An alanine on an alanine-rich helix, ringed by hydrophobic binder side chains, is the most distinctive residue of this site on a type II haloacid dehalogenase from the Terrabacteria group. The binder is a nanobody (VHH). All structures and changes in binding described here are predictions, not measurements.

Target: MLDFDRYEWLSFDCYGTLVDWETGISTAVAATLAPHGVSRTPAEILALFADAEPRAQTAQGYREYRPVLRDVMALIGAELGIGFSESELGCLADSLPNWPIFPDAADALTTLQSRYRLAIISNVDDDLFAGSARALGVEFDAVITSQQVGAYKPDLRGFNTALERMGCDRERWLHVGESLYHDIGPANRMGIASVWVNRPDRGGGTRHTDATPDLVVSDLAELAAMMPRA

Starting nanobody: QLQLVESGGGLVQAGGSLRLSCTASGSVDLMGWFRQGPGKEREFVAVIDYELGSTYYVDSVKGRFTISRDNAKNTLYLQMNSLKSEDTAVYYCAAFRFSDEEDRVYWGKGTRVTVSS

Predicted complex (target, then binder):
């Protein structure tokens, strides 16, 4: 059982934790496929994305997320036999600022911010995240992106940068994220407490790992309700 | 099977406005607007998710076009402001119904928009 009075900072993963990237991606890709006479369900689109994204992300050294997402579309096109235009190759990055937030996210963050400083640690570019931040409706006390640090989670550079910016002891820091691989594993290695947000209707992208969360919740409303006077 | 009826196209001077509408005969998961300009391939303009209401626009129309819906009337709208000559196209409504086994995307017949200088 976590002692929620202990913490000063809560850090959050964004996409999958606060923002419904599955709906965002499947909508953008479905709309892009339609002029080509191709239709795929959200589940089929997410499977194509799950295959392509790791290949695009690791093909070269660090690259910003916008060009990575462009290459994901190129890989999806190759799989489907479609040559996408320049505009179509951009559909994931161009839509990302407008991907929907989860219904629980905004109110939960507002409640949590009454007691804690809030940070973001996210595999994204700053300009892409800015749209998601506007939709969430809180001003985060710190925003650490992969673009700022030149590395993607589970690399610890983002977490180490966050520790420096927070200026707090690890014992006063709680990390909240949807990915056992990208969030809970790094939290374990950093020696910080962690909450796994295991959304029952979202299952894509979770890799097998030995990561051990200190708390499991199904959404952010559950987490906010565990605070005294949520 | 699913029927889509567009309306609202016409001739307008540059800088002007038009509002397109599209009524669907049944339930849908997504709806969107697409356009085909002279000598061009059909391209994406805007889409709205009917459950969450999130929207996405092609860059060339951001800030000028607004997609919206009226769920009670099962009707999709596109408010087009500050129209430019390059917006001249046949505009198509599309609806997505992912529960269908085949032909998950339905197209309207299109409505012509002509922007004169």
């Amino acid at each position: 059982m976590l002692d929620f009075d202990r913490y000063e900072w809560l850090s959050f993963d964004c996409y999958g934790t606060l923002v419904d990237w599955e709906t965002g991606i499947s909508t953008a890709v479905a709309a892009t496929l339609a002029p080509h006479g191709v239709s795929r369900t959200p589940a089929e689109i997410l499977a194509l994305f799950a295959d392509a994204e790791p290949r695009a992300q690791t093909a070269q050294g660090y690259r910003e997320y916008r060009p990575v997402l462009r290459d994901v579309m190129a890989l999806i096109g190759a799989e489907l036999g479609i040559g996408f235009s320049e505009s179509e190759l951009g559909c994931l990055a161009d839509s990302l600022p407008n991907w929907p937030i989860f219904p629980d996210a905004a109110d939960a963050l507002t409640t949590l911010q009454s007691r804690y400083r809030l940070a973001i640690i996210s595999n994204v570019d700053d300009d892409l995240f800015a749209g998601s931040a506007r939709a969430l409706g809180v001003e985060f006390d710190a925003v650490i992106t992969s673009q700022q640090v030149g590395a993607y989670k589970p690399d610890l550079r983002g977490f180490n940068t966050a520790l420096e910016r927070m200026g707090c002891d690890r014992e006063r820091w709680l990390h909240v994220g949807e990915s056992l691989y990208h969030d809970i594993g790094p939290a374990n290695r950093m020696g910080i407490a962690s909450v796994w947000v295991n959304r029952p209707d979202r299952g894509g992208g979770t890799r097998h790992t030995d990561a051990t969360p200190d708390l499991v919740v199904s959404d952010l409303a559950e987490l906010a309700a565990m605070m005294p006077r949520a | 099977q699913l029927q889509l009826v567009e309306s609202g196209g016409g001739l307008v001077q540059a800088g002007g406005s038009l509002r397109l509408s599209c009524t669907a005969s049944g339930s849908v998961d997504l709806m969107g607007w697409f356009r085909q300009g002279p000598g061009k391939e059909r391209e994406f303009v805007a889409v709205i998710d009917y459950e969450l209401g999130s929207t996405y626009y092609v860059d060339s129309v951001k800030g000028r076009f607004t997609i919206s819906r009226d769920n009670a009337k099962n009707t999709l709208y596109l408010q087009m402001n500050s129209l430019k000559s390059e917006d001249t196209a046949v505009y198509y409504c599309a609806a997505f119904r992912f529960s269908d086994e085949e032909d998950r995307v339905y197209w309207g017949k299109g409505t012509r928009v002509t922007v004169s200088s």

Numbering is sequential along each chain and follows no antibody scheme. The alanine is target Ala31, met by binder Phe34, Phe44, Val47 and Phe96. Each mutant is made from and compared with the current lead, initially the starting nanobody.

## Mutant 1

p.Tyr56Lys + p.Phe98Thr is predicted to be severely damaging. In the current lead, binder Tyr56 lies against target Cys91, Asp94 and Ser95, and binder Phe98 against target Ala30, Thr41 and Pro42. The mutant cannot be placed reliably, perhaps because a flexible cation and a small polar residue are poor substitutes for aromatic rings.

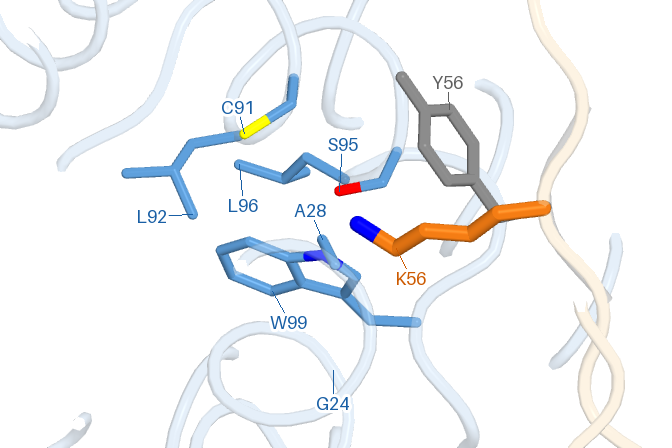
p.Tyr56Lys overlaid on the current lead's pose, with the old side chain gray, the new one orange and target residues, including Cys91 and Ser95, blue. Only one of the repeated predictions is pictured each time, with dashes for its possible hydrogen bonds; the text follows the consensus of the predictions, so the two can differ.

## Mutant 2

Predicted affinity falls steeply with p.Ser54Val + p.Phe96Ile + p.Arg104Leu. Beforehand, binder Ser54 meets target Pro100, binder Phe96 covers target Ala30, Ala31 and Ala34, and binder Arg104 forms a salt bridge with target Glu44. No dependable complex emerges, though losing the ring or the charge may contribute.

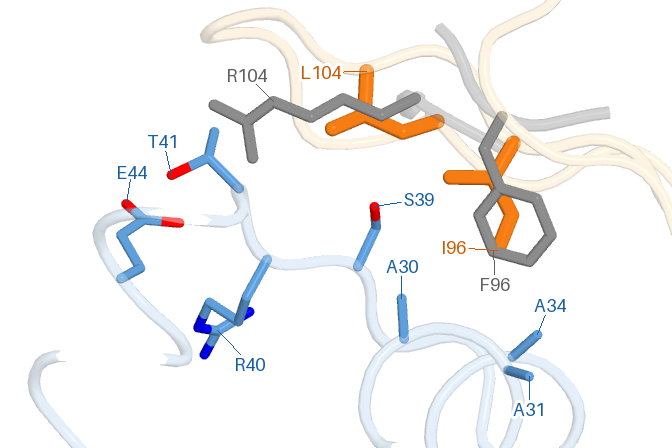
p.Phe96Ile + p.Arg104Leu beside target Ala30, Ala31, Ala34, Thr41 and Glu44.

## Mutant 3

p.Val47Met + p.Leu52Thr + p.Tyr56Leu is expected to enhance affinity and becomes the current lead. Binder Met47 keeps target Ala31 but loses Thr27, while the smaller binder Thr52 leaves target Pro100 and only grazes Thr23. Binder Leu56 trades target Cys91 and Asp94 for Ala28, retaining Ser95. These mostly diminished contacts do not explain the gain.

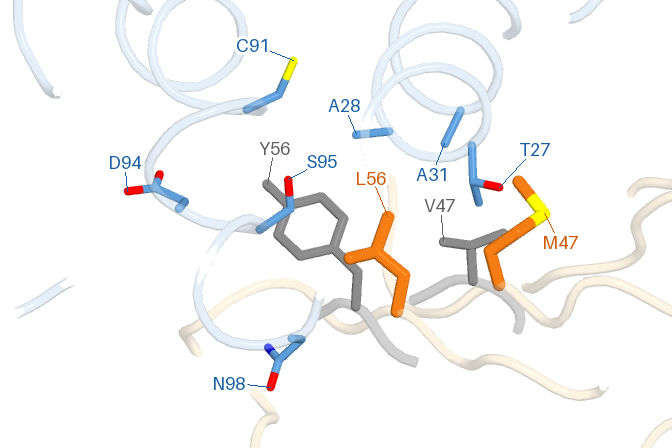
p.Val47Met + p.Tyr56Leu with target Thr27, Ala28, Ala31 and Ser95.

## Mutant 4

With p.Thr52Ile + p.Ser54Asn + p.Asp103Gly, the nanobody is predicted to bind far more weakly. In the current lead, binder Thr52 brushes target Thr23, binder Ser54 rests on target Pro100, and binder Asp103 has no steady partner. Larger side chains may crowd the proline's surroundings, but the mutant's position is too uncertain to tell.

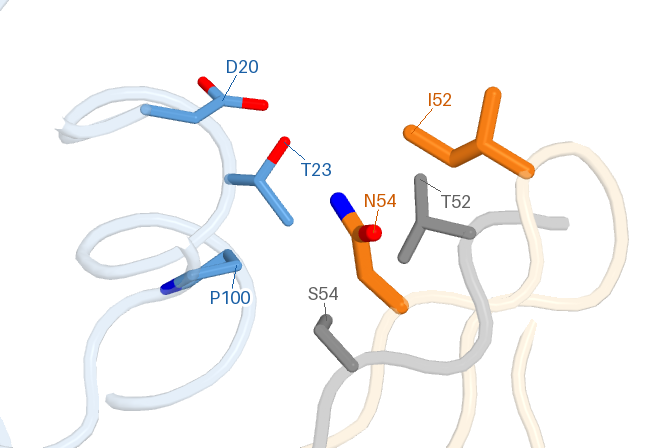
p.Thr52Ile + p.Ser54Asn near target Asp20, Thr23 and Pro100.

## Mutant 5

p.Asp49Ile + p.Leu56Gln + p.Val105Met is expected to reduce affinity greatly. Binder Asp49 originally skims target Thr23 and Thr27, binder Leu56 meets target Ala28 and Ser95, and binder Val105 meets target Ala34. A polar glutamine might suit the Ala28 methyl poorly, although no reliable binding geometry supports that inference.

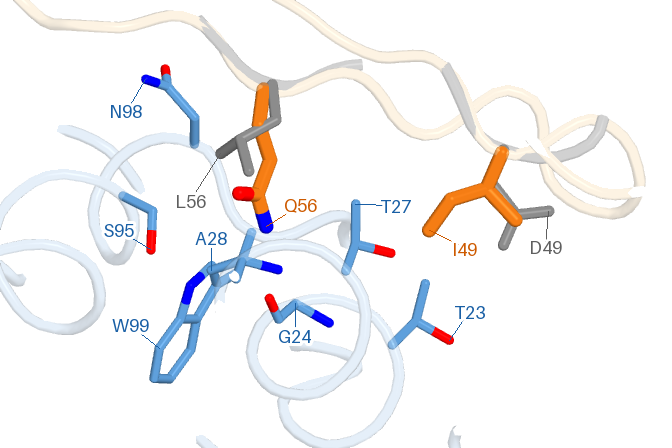
p.Asp49Ile + p.Leu56Gln overlaid on the current lead's pose, near target Thr23, Thr27, Ala28 and Ser95.

## Mutant 6

For p.Tyr50Trp + p.Thr52Ile + p.Leu56Tyr, predicted affinity falls sharply. Binder position 50 still lacks a steady contact, and position 52 still only grazes target Thr23. Binder Tyr56 scarcely reaches target Ser95, whereas leucine sat against both Ala28 and Ser95. That lost packing may matter, but the accompanying mutations could be its cause.

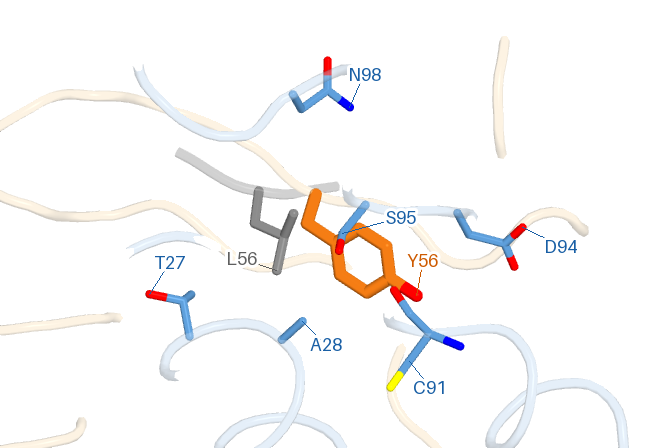
p.Leu56Tyr with target Ala28, Cys91, Asp94 and Ser95.

## Mutant 7

p.Phe96Ile + p.Val105Asp is predicted to be highly damaging. Binder Phe96 and Val105 both contact target Ala34 in the current lead, and the ring also reaches Ala30. The mutant has no well-defined placement, plausibly because it shrinks the hydrophobic cover and brings a carboxylate toward methyl groups.

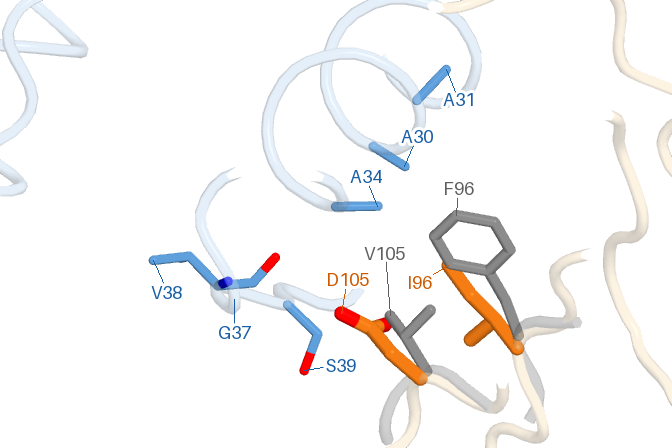
p.Phe96Ile + p.Val105Asp overlaid on the current lead's pose, beside target Ala30, Ala31 and Ala34.

## Mutant 8

The single mutant p.Met47Val is predicted to bind more tightly and is carried forward. Both side chains lie against target Ala31, so the contacts leave the difference unexplained. Compact, branched valine may give up less freedom than methionine when settling on this helix.

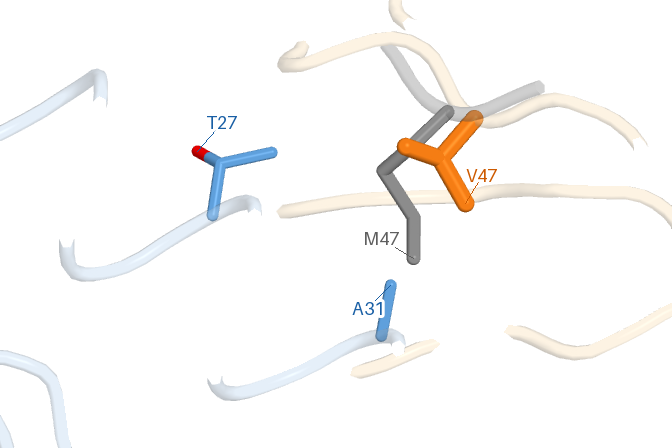
p.Met47Val next to target Thr27 and Ala31.

## Mutant 9

p.Phe98Leu + p.Glu102Asp is expected to reduce affinity drastically. In the current lead, binder Phe98 spans target Ala30, Thr41 and Pro42, while binder Glu102 just brushes target Ser39. No trustworthy complex results. Aromatic rings stack well on proline, so hydrophobicity alone may be insufficient at position 98.

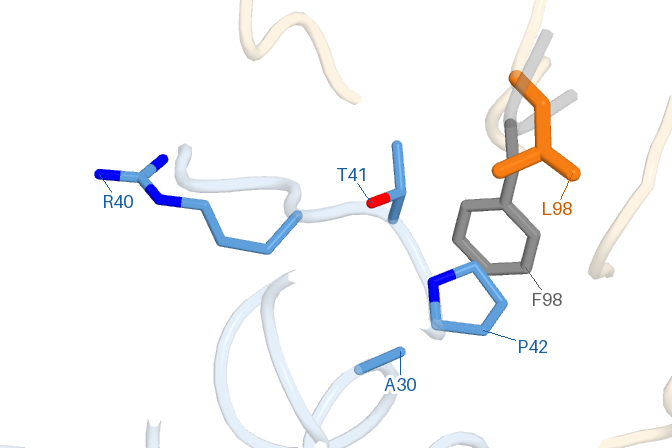
p.Phe98Leu among target Ala30, Arg40, Thr41 and Pro42.

## Mutant 10

The p.Phe98Asp + p.Glu102Leu mutant is predicted to bind much more weakly. A charge replaces the ring that covers target Ala30, Thr41 and Pro42, and leucine replaces a glutamate that hardly reaches target Ser39. The new contacts cannot be assigned, but stripping water from aspartate at this largely nonpolar patch is probably costly.

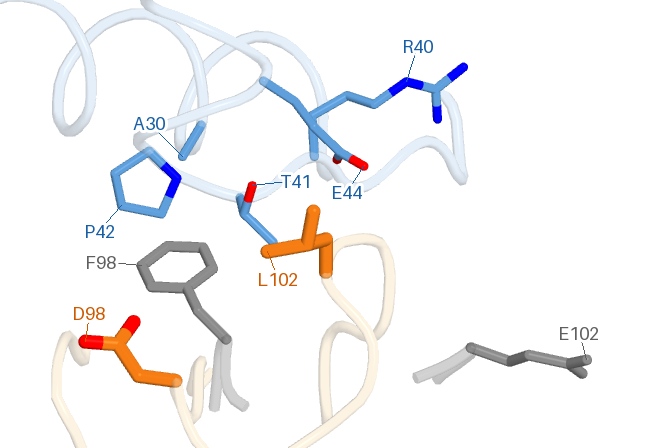
p.Phe98Asp + p.Glu102Leu overlaid on the current lead's pose, with target Ala30, Thr41 and Pro42.

## Mutant 11

Predicted affinity rises with p.Leu56Tyr + p.Asp103Ala, which becomes the current lead. Binder Tyr56 keeps target Ala28 and Ser95 and adds Cys91 and Asp94. Where aspartate had no steady partner, binder Ala103 nestles against target Ser39, Arg40 and Thr41, its backbone hydrogen-bonding to Ser39. These gains apparently outweigh the lost salt bridge between binder Arg104 and target Glu44. Neither mutation earns sole credit, and mutant 6 suggests that tyrosine's fit depends on its context.

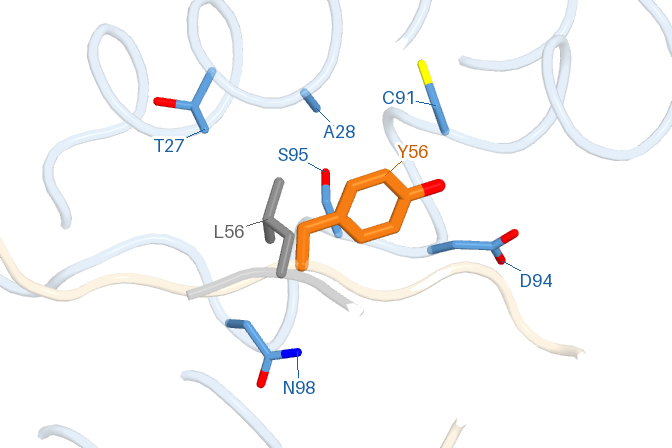
p.Leu56Tyr beside target Ala28, Cys91, Asp94 and Ser95.

## Mutant 12

p.Asp49Glu + p.Tyr56Pro is predicted to be damaging. The longer binder Glu49 rests on target Thr23 and Thr27, which aspartate only skimmed. Binder Pro56, however, meets only target Thr27, giving up Ala28, Cys91, Asp94 and Ser95. Binder Ser54 also loses its hydrogen bond to the target Asn98 backbone, possibly because proline distorts the binder strand.

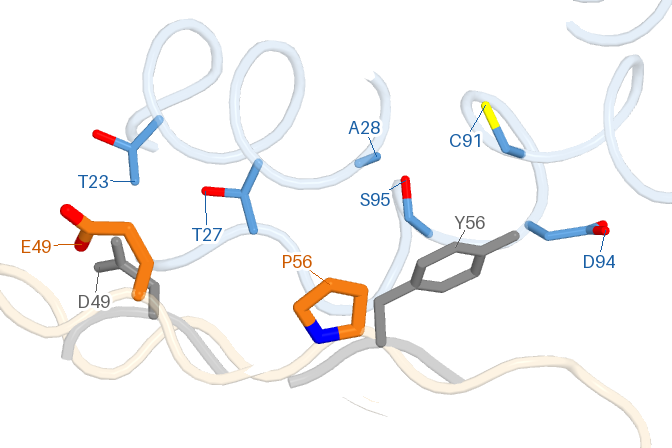
p.Asp49Glu + p.Tyr56Pro with target Thr23, Thr27, Cys91 and Ser95.

## Mutant 13

With p.Val47Thr + p.Tyr56Leu + p.Phe96Met, predicted affinity falls a long way. Binder Val47 and Phe96 previously share target Ala31, and binder Tyr56 bridges target Ala28 and the Cys91 helix. The mutant finds no convincing orientation. Since earlier leads carried Leu56, added polarity at 47 or ring loss at 96 seems likely to contribute.

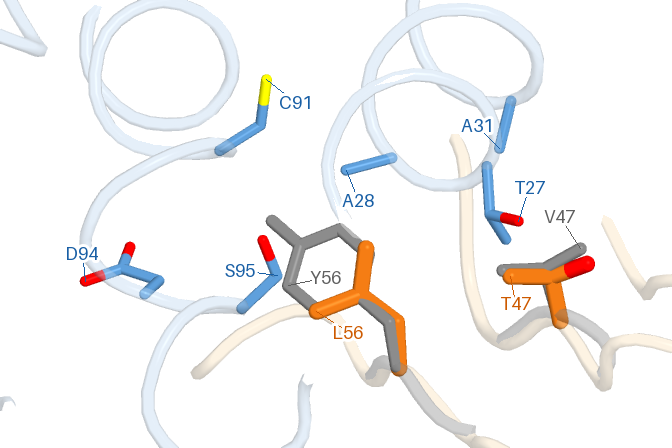
p.Val47Thr + p.Tyr56Leu overlaid on the current lead's pose, near target Thr27, Ala31 and Ser95.

## Mutant 14

p.Thr55Ser + p.Glu101Asn + p.Ala103Thr is predicted to be tolerated, with about the same result, and the current lead stays. Binder position 55 goes from grazing target Asn98 to hydrogen-bonding it through the binder backbone, while position 101 still only brushes target Thr41. Binder Thr103 keeps target Ser39 but exchanges packing against Arg40 and Thr41 for a hydrogen bond to the Arg40 backbone. Gains and losses may cancel.

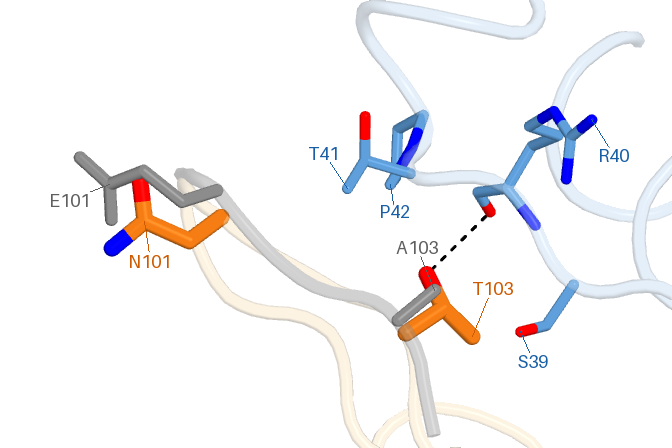
p.Glu101Asn + p.Ala103Thr along target Ser39, Arg40, Thr41 and Pro42.

## Final design and target preferences

Mutant 11 ranks best overall and is predicted to bind far more tightly than the starting nanobody. With positions 47 and 56 back at their starting residues, it differs only by p.Leu52Thr + p.Asp103Ala.

Final nanobody: QLQLVESGGGLVQAGGSLRLSCTASGSVDLMGWFRQGPGKEREFVAVIDYETGSTYYVDSVKGRFTISRDNAKNTLYLQMNSLKSEDTAVYYCAAFRFSDEEARVYWGKGTRVTVSS

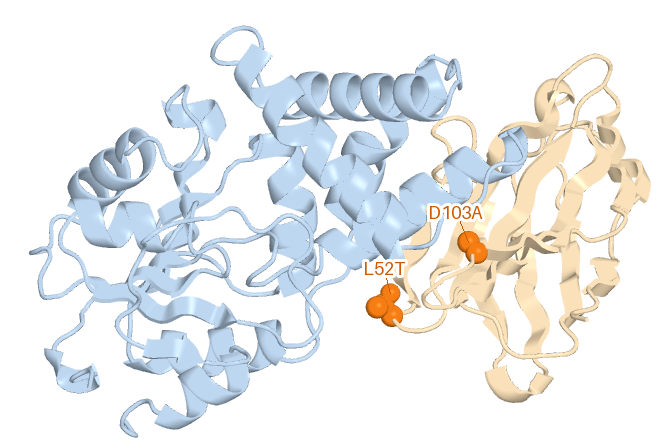
The final complex, with the target pale blue, the binder pale orange and the side chains of p.Leu52Thr + p.Asp103Ala as orange spheres.

The predictions favor a hydrophobic cover over the target helix from Thr27 to Pro35, supplied by binder Leu30, Phe34, Phe44, Val47, Phe96 and Trp107. Valine over methionine at 47 is the only preference isolated by a single mutation, and the others are inferred from combinations.

Around this core, they favor binder Tyr56 reaching the target's Cys91 helix and binder Phe98 against target Thr41 and Pro42. Small side chains appear to suit the loops: binder Thr52 and Ser54 beside target Pro100, and uncharged alanine or threonine at binder position 103 beside target Ser39. The salt bridge to target Glu44 appears dispensable.

The predictions disfavor combinations that remove the ring at binder position 96 or 98, place aspartate at 98 or 105, put lysine, glutamine or proline at 56, or enlarge Thr52 or Ser54.